# Fitting a helical minibinder to an archaeal ferredoxin

How does an acidic, aromatic-rich binder cover a surface where hydrophobic side chains lie among lysines, asparagines and histidines? It has to bury the nonpolar patches without depriving the polar groups of partners. That is the problem at this site on a 4Fe-4S ferredoxin from a Candidatus Bathyarchaeota archaeon.

Target sequence, possibly one domain of the protein: MTLSLLSLNVGSRRLVDSDLLVYGVCLAEECPEALKEASRERIPLGVCLEEHHMNVVGFKIATILKVAHPKSLAVLTVDGSPHCVQLHFAAEQARRLTDAKTELSHFVVEKGVLTQISSETIRLARHLSAIQKRLEGRTGA

Starting binder, 81 residues: GEYEEYYEYFLDLFEDPFENSEYFAEYSDDDKDYYADLAAYAFAEMRYYYGDEDAYDALSDAFDGDEEAMMRFFVELFKNL

Here is the predicted structure of the unmutated complex.
Amino acid sequence: MTLSLLSLNVGSRRLVDSDLLVYGVCLAEECPEALKEASRERIPLGVCLEEHHMNVVGFKIATILKVAHPKSLAVLTVDGSPHCVQLHFAAEQARRLTDAKTELSHFVVEKGVLTQISSETIRLARHLSAIQKRLEGRTGA
Amino acid sequence: GEYEEYYEYFLDLFEDPFENSEYFAEYSDDDKDYYADLAAYAFAEMRYYYGDEDAYDALSDAFDGDEEAMMRFFVELFKNL
Repeated sequence: MTLSLLSLNVGSRRLVDSDLLVYGVCLAEECPEALKEASRERIPLGVCLEEHHMNVVGFKIATILKVAHPKSLAVLTVDGSPHCVQLHFAAEQARRLTDAKTELSHFVVEKGVLTQISSETIRLARHLSAIQKRLEGRTGA
Repeated sequence: GEYEEYYEYFLDLFEDPFENSEYFAEYSDDDKDYYADLAAYAFAEMRYYYGDEDAYDALSDAFDGDEEAMMRFFVELFKNL
């Protein structure tokens, strides 16, 4: 039985020095093999990105980082989903504000392929104009 | 209902820290209410719907009981979510 991110007790000793995976629960049905791969050596914490206010999700992630100081946190989402990028934003903001030493990594799945995404890419994704300029440069505009 | 009782409880917890904080002195009353509402909502959701009974106390302990520091943390987090 997979643990829920939002139901996890932040005081749980299992979180200390742990390697965590926060993932969108749709992956269990859409991309089970990618989820299994990403879950290796990690405690998987599922969250429904369509049913929960991102303020609550981001708040929980930040609280875990501040209270439990896990060794690492991986974020895994389905690429192209409107809510997925917000989870990556929330994790980056949580690390920044807590000054956590936690190693943060990001992954997305598209067509069964797991791809690691840099923090810089996540930051760029907040800025549609910057993305637009890069696309125009690639097409010779 | 029980959710509303948790929400009101947390909302009451945050009113004095916002009002007494030198850091938040420049915030409007509307902004203070907004952020207090967001924090109360988050804690009430965690407590009532998700059963994370220790979240507030654990977080408060991590800030060494420094209520202003904890409120600054909430405000900055919510600004960028």

All structures here are computer models, and the effects on binding are predicted from them, with nothing measured. Each mutant is compared with the parent, the best design up to that point. Substitutions always refer to the binder.

## Helices 3 and 4 and the loop before them

What happens with A62M and L77Y together? The mutant comes out far behind in the prediction. In the parent, binder A62 in helix 3 touches target K66, and L77 in helix 4 rests against target F59, A62 and L97. Both replacements are larger and might crowd the interface, but the mutant cannot be placed reliably, so the cause stays unknown.

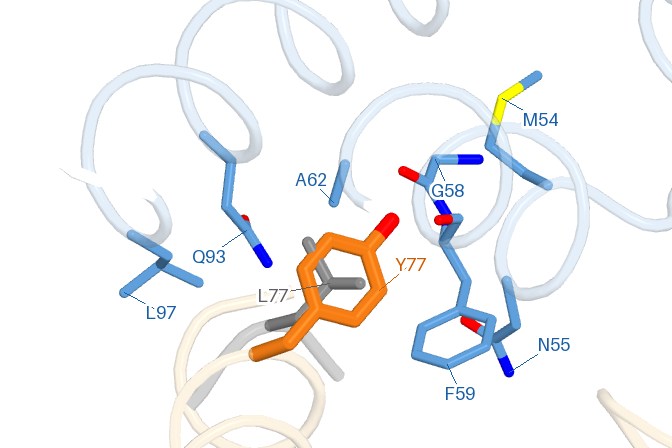
L77Y near target F59, A62 and L97, with the old side chain gray, the new one orange and target residues blue. The close-ups each come from a single predicted structure, whose polar contacts are dashed; the discussion ignores those that don't recur across predictions.

How do F63W and E76F fare? The pair is computed to be strongly unfavorable. Binder F63 originally meets target K66, while E76 lies against target L97 and hydrogen-bonds through its backbone to target Q93. The model finds no dependable arrangement for the mutant, leaving no new contacts to explain the loss.

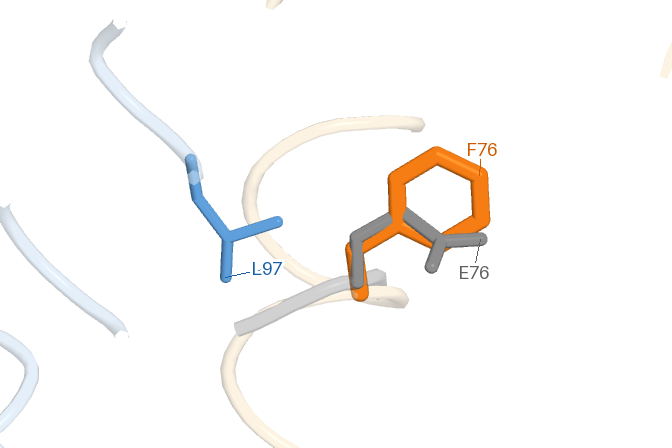
E76F beside target L97.

And D52W with F73Y? This mutant also falls far behind in the prediction, with its position uncertain. Loop residue D52 normally touches target N9, hydrogen-bonds to the backbone of V10 and forms a salt bridge with K60. Binder F73 covers target A62, L97 and T98. Tryptophan cannot reproduce the aspartate's charge pairing, a plausible cost, though neither substitution can be blamed alone.

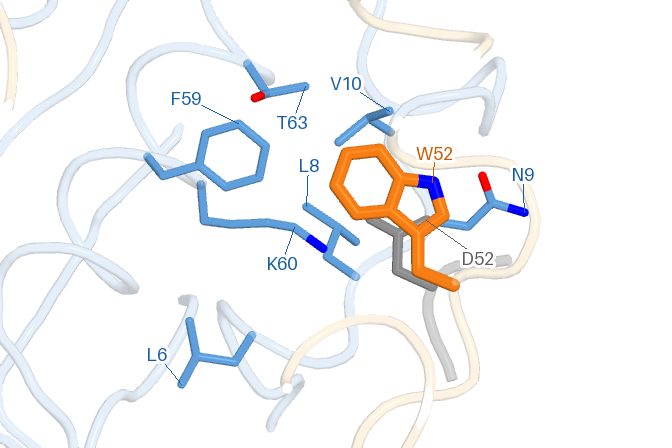
D52W among target N9, V10, K60 and T63.

## Around target V56, F59 and K60

What does A42N do in helix 2? It comes out about level in the prediction, so the starting design remains the parent. The asparagine keeps alanine's contact with target F59 and adds V56. Meanwhile binder E45 loses target V56, and binder E76 loses its hydrogen bond to target Q93. The gains and losses may simply cancel.

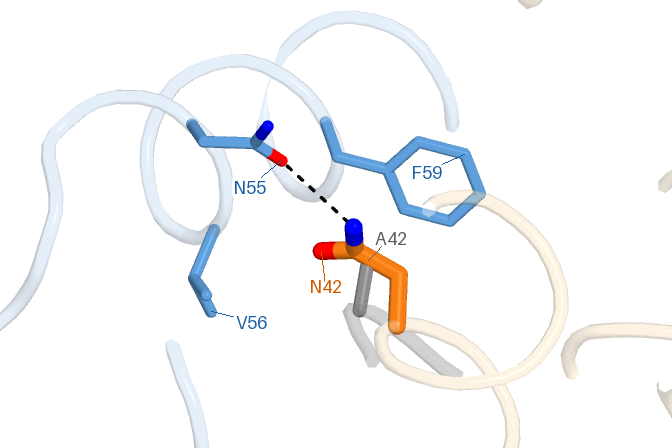
A42N beside target N55, V56 and F59.

What about Y41F with A55I? The pair is computed to be favorable and becomes the parent. Without the hydroxyl, F41 in helix 2 still meets target V56 and also reaches H53. In helix 3, alanine only grazes target V10, whereas I55 nestles against V10, F59 and T63. Binder D52 also gains contact with target V10, while binder L59 leaves target K66. Filling a hydrophobic gap with isoleucine is an appealing explanation, but either substitution could contribute.

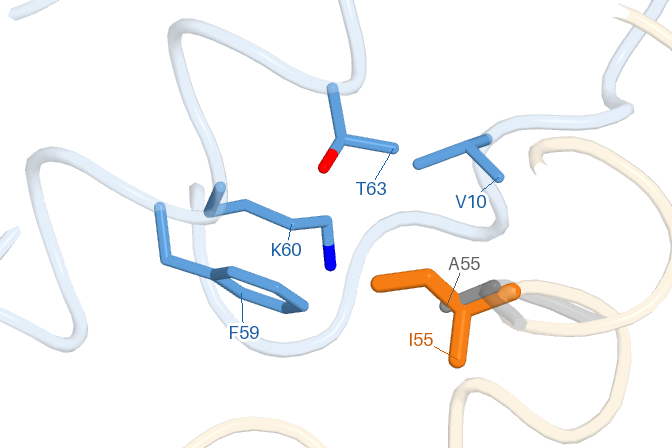
A55I with target V10, F59, K60 and T63.

How does M46E change things? It comes out ahead in the prediction and is carried forward. The helix 2 methionine touches target L6, F59 and K60. Glutamate gives up L6 in this model, keeps the other two and adds a salt bridge to K60. The charge pair probably accounts for the gain, since glutamate's methylenes can still lie against the target while its carboxylate meets the lysine.

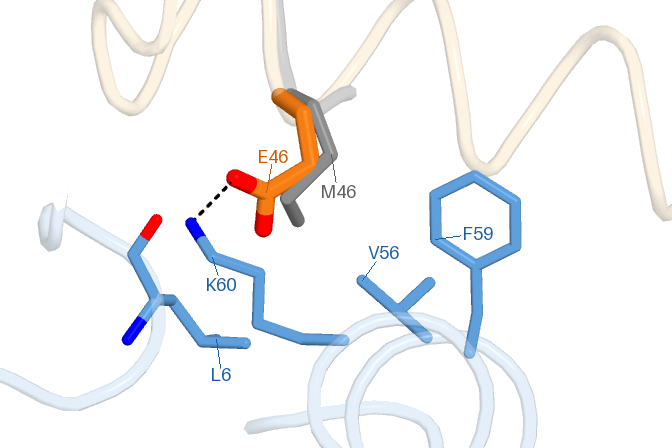
M46E with target L6, V56, F59 and K60.

What if A42N is now combined with R47I? The prediction is essentially unchanged, and the parent stays. N42 touches target F59, as alanine does, and position 47 in helix 2 has no lasting target contact with either side chain. Binder L59 and L77 pick up contacts while F41, E46 and D52 each shed one, a reshuffle with no evident net benefit.

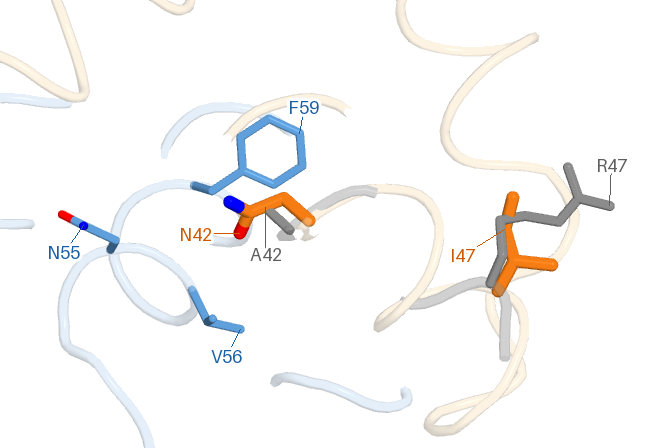
The A42N and R47I mutant, with target N55, V56 and F59.

Where do A39I and L77F leave the design? Ahead in the prediction, and both pass into the parent. Position 39 in helix 2 stays out of steady contact. L77 by now touches target A62, Q93 and L97, and phenylalanine extends that patch to G58 and A94, although binder N80 and L81 each lose a contact. Small glycine and alanine residues plausibly leave room for a flat ring, but an indirect contribution from I39 cannot be excluded.

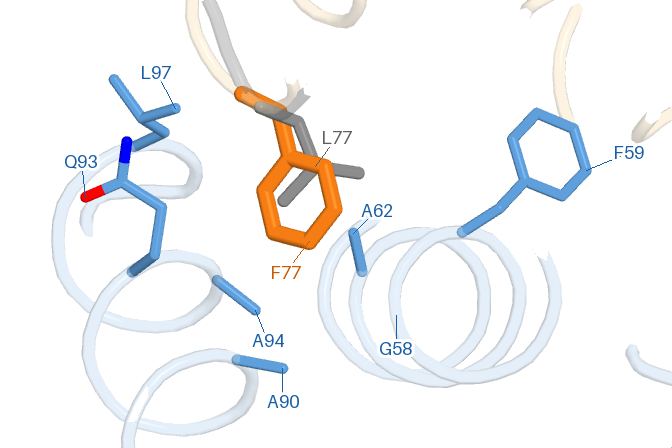
L77F among target G58, A62, Q93, A94 and L97.

## Helix 3 beside target V10 and V67

What is the effect of A58L alone? It is computed to be strongly unfavorable. Alanine touches target V67, and leucine reaches V10 as well. However, binder D52 loses its packing against target V10, and binder D54 loses both its packing and its hydrogen bond with target N9. The extra bulk appears to push these neighbors away from the target's loop.

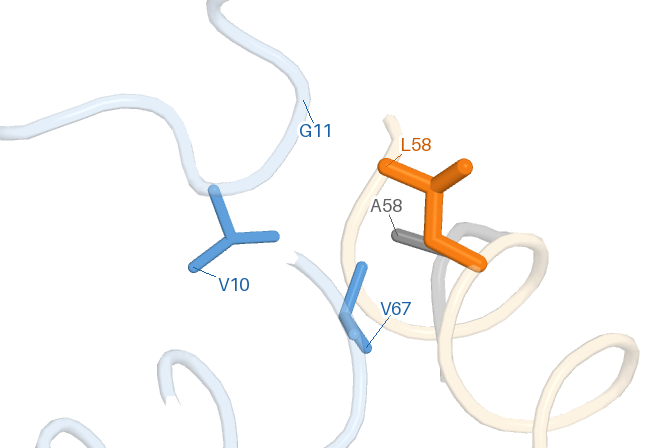
A58L with target V10, G11 and V67.

And A58L together with E8D? The mutant comes out behind in the prediction, though less severely. Position 8 in helix 1 makes no steady target contact before or after. L58 again spans target V10 and V67, and binder D52 and D54 lose the same packing. This time the hydrogen bond to target N9 survives, which may explain the smaller penalty.

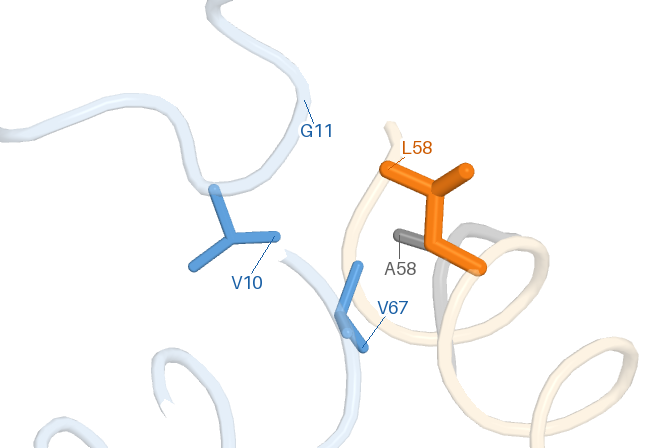
A58L in the mutant also carrying E8D, near target V10 and V67.

How does A58L fare alongside D33E? The prediction puts it far behind. Position 33 in helix 2 has no consistent target partner as either acid. Leucine makes the same two contacts, binder D52 and D54 lose their packing, and the hydrogen bond to target N9 goes too. The recurring pattern suggests that position 58 has too little room for leucine.

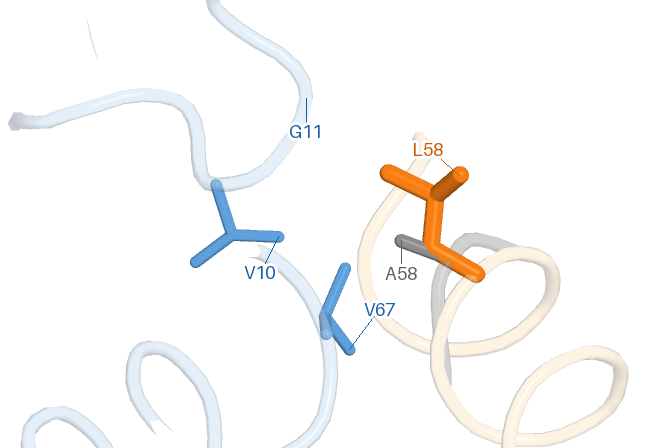
A58L in the mutant also carrying D33E, near target V10 and V67.

## Helices 2 and 4

What does F73A do? It is computed to be unfavorable. The ring in helix 4 spans target A62, L97 and T98, while alanine merely brushes L97. Because this substitution stands alone, the loss of that nonpolar cover is the likely cause.

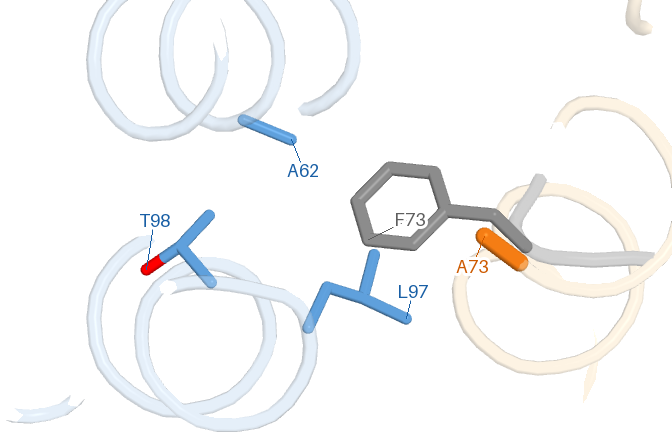
F73A with target A62, L97 and T98.

How does A42Q compare with the parent? It comes out behind in the prediction. Glutamine keeps target F59, adds N55 and V56, and hydrogen-bonds to the V56 backbone, while binder L81 gains target M54. Yet binder F41 loses target H53 and V56, and E45 loses V56 too. Asparagine is tolerated here, so the longer side chain seems to win its contacts at too great a cost to its neighbors.

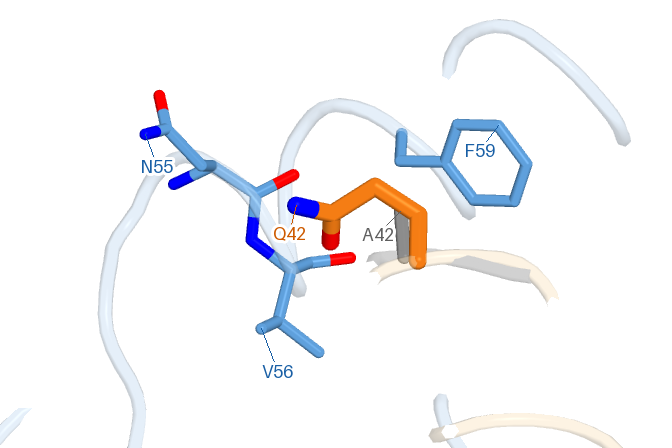
A42Q against target N55, V56 and F59.

What comes of L38F with E45S, both in helix 2? The combination is computed to be unfavorable. Position 38 only skims target N55 with either side chain, and serine touches target V56 as glutamate does. The contacts do not explain this result.

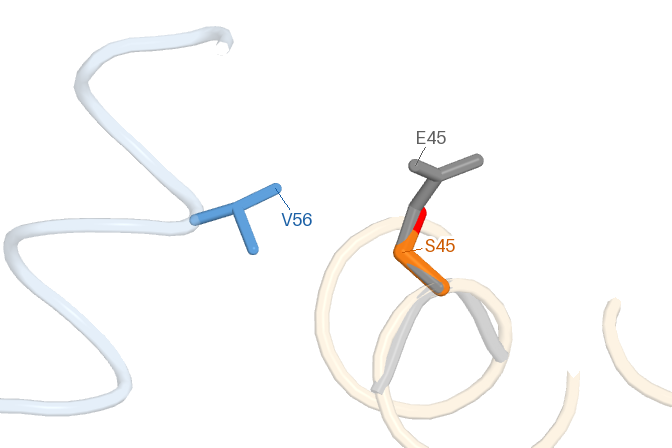
E45S beside target V56.

And R47I paired with M71L? This mutant comes out ahead in the prediction and becomes the parent. Neither position 47 in helix 2 nor position 71 in helix 4 holds a steady target contact, before or after, and binder D54 even loses its packing against target N9. An effect on the binder's own fold is possible, but the contacts offer no explanation.

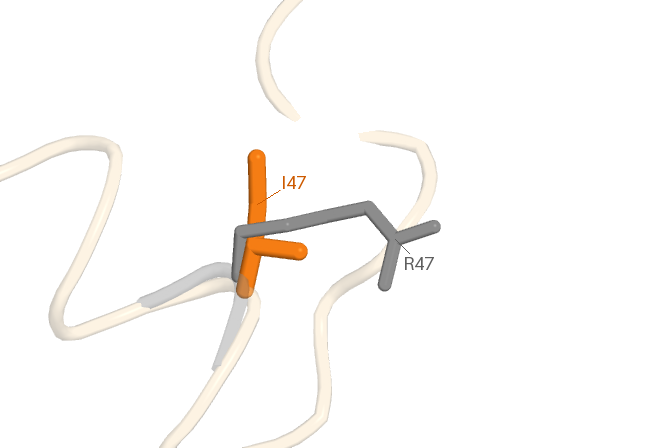
R47I, with no target residue close enough to be drawn.

What happens with F41M and F73R? The pair is computed to be highly unfavorable. M41 holds neither of the ring's contacts with target H53 and V56. R73 exchanges packing against target A62, L97 and T98 for a hydrogen bond to the L97 backbone and a salt bridge with target D99. Binder E45 and F77 each lose a contact, while L59, F74 and L81 each gain one. The new polar bonds apparently cannot make up for removing two aromatic rings, though each substitution's share is unknown.

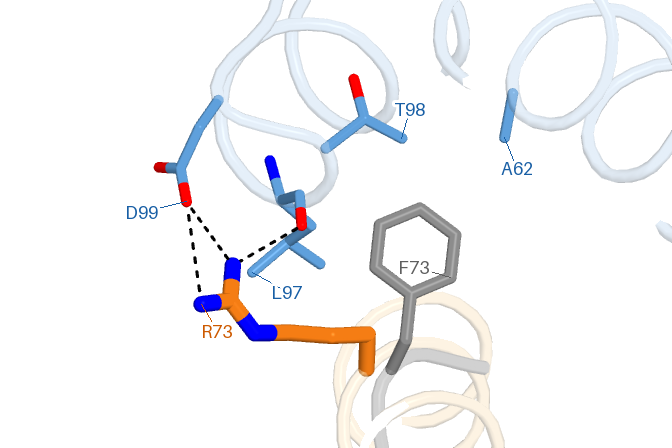
F73R with target A62, L97, T98 and D99.

## The whole interface

The best design carries A39I, Y41F, M46E, R47I, A55I, M71L and L77F. It comes out far ahead of the start in the prediction, with a confidently modelled interface.

Final sequence: GEYEEYYEYFLDLFEDPFENSEYFAEYSDDDKDYYADLIAFAFAEEIYYYGDEDIYDALSDAFDGDEEAMLRFFVEFFKNL

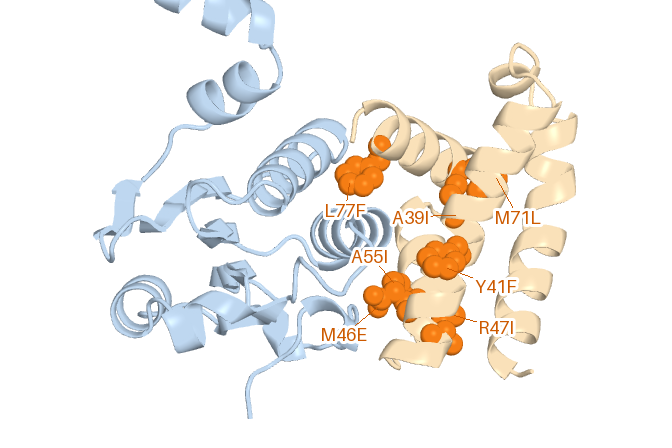
The final complex, with the target pale blue, the binder pale orange and the side chains that differ from the start as orange spheres.

What does this target want from a binder? The predictions favor broad nonpolar cover. Binder A42, F43, I55, F74 and F78 surround target F59, F41 meets target H53 and V56, and F73 and F77 cover the patch around target A62 and L97. The case for a large nonpolar side chain is most direct at position 73, since F41, I55 and F77 each arrive with another substitution.

They also favor well-placed polar partners: acids at binder positions 46 and 52 for target K60, and hydrogen bonds from binder D52 and D54 to the target loop at N9 and V10.

The models argue against leucine at binder position 58 and glutamine at 42, where alanine serves better, and against stripping the ring from 73. On this surface, an added contact is predicted to be a poor trade when it pulls several neighboring residues away from theirs.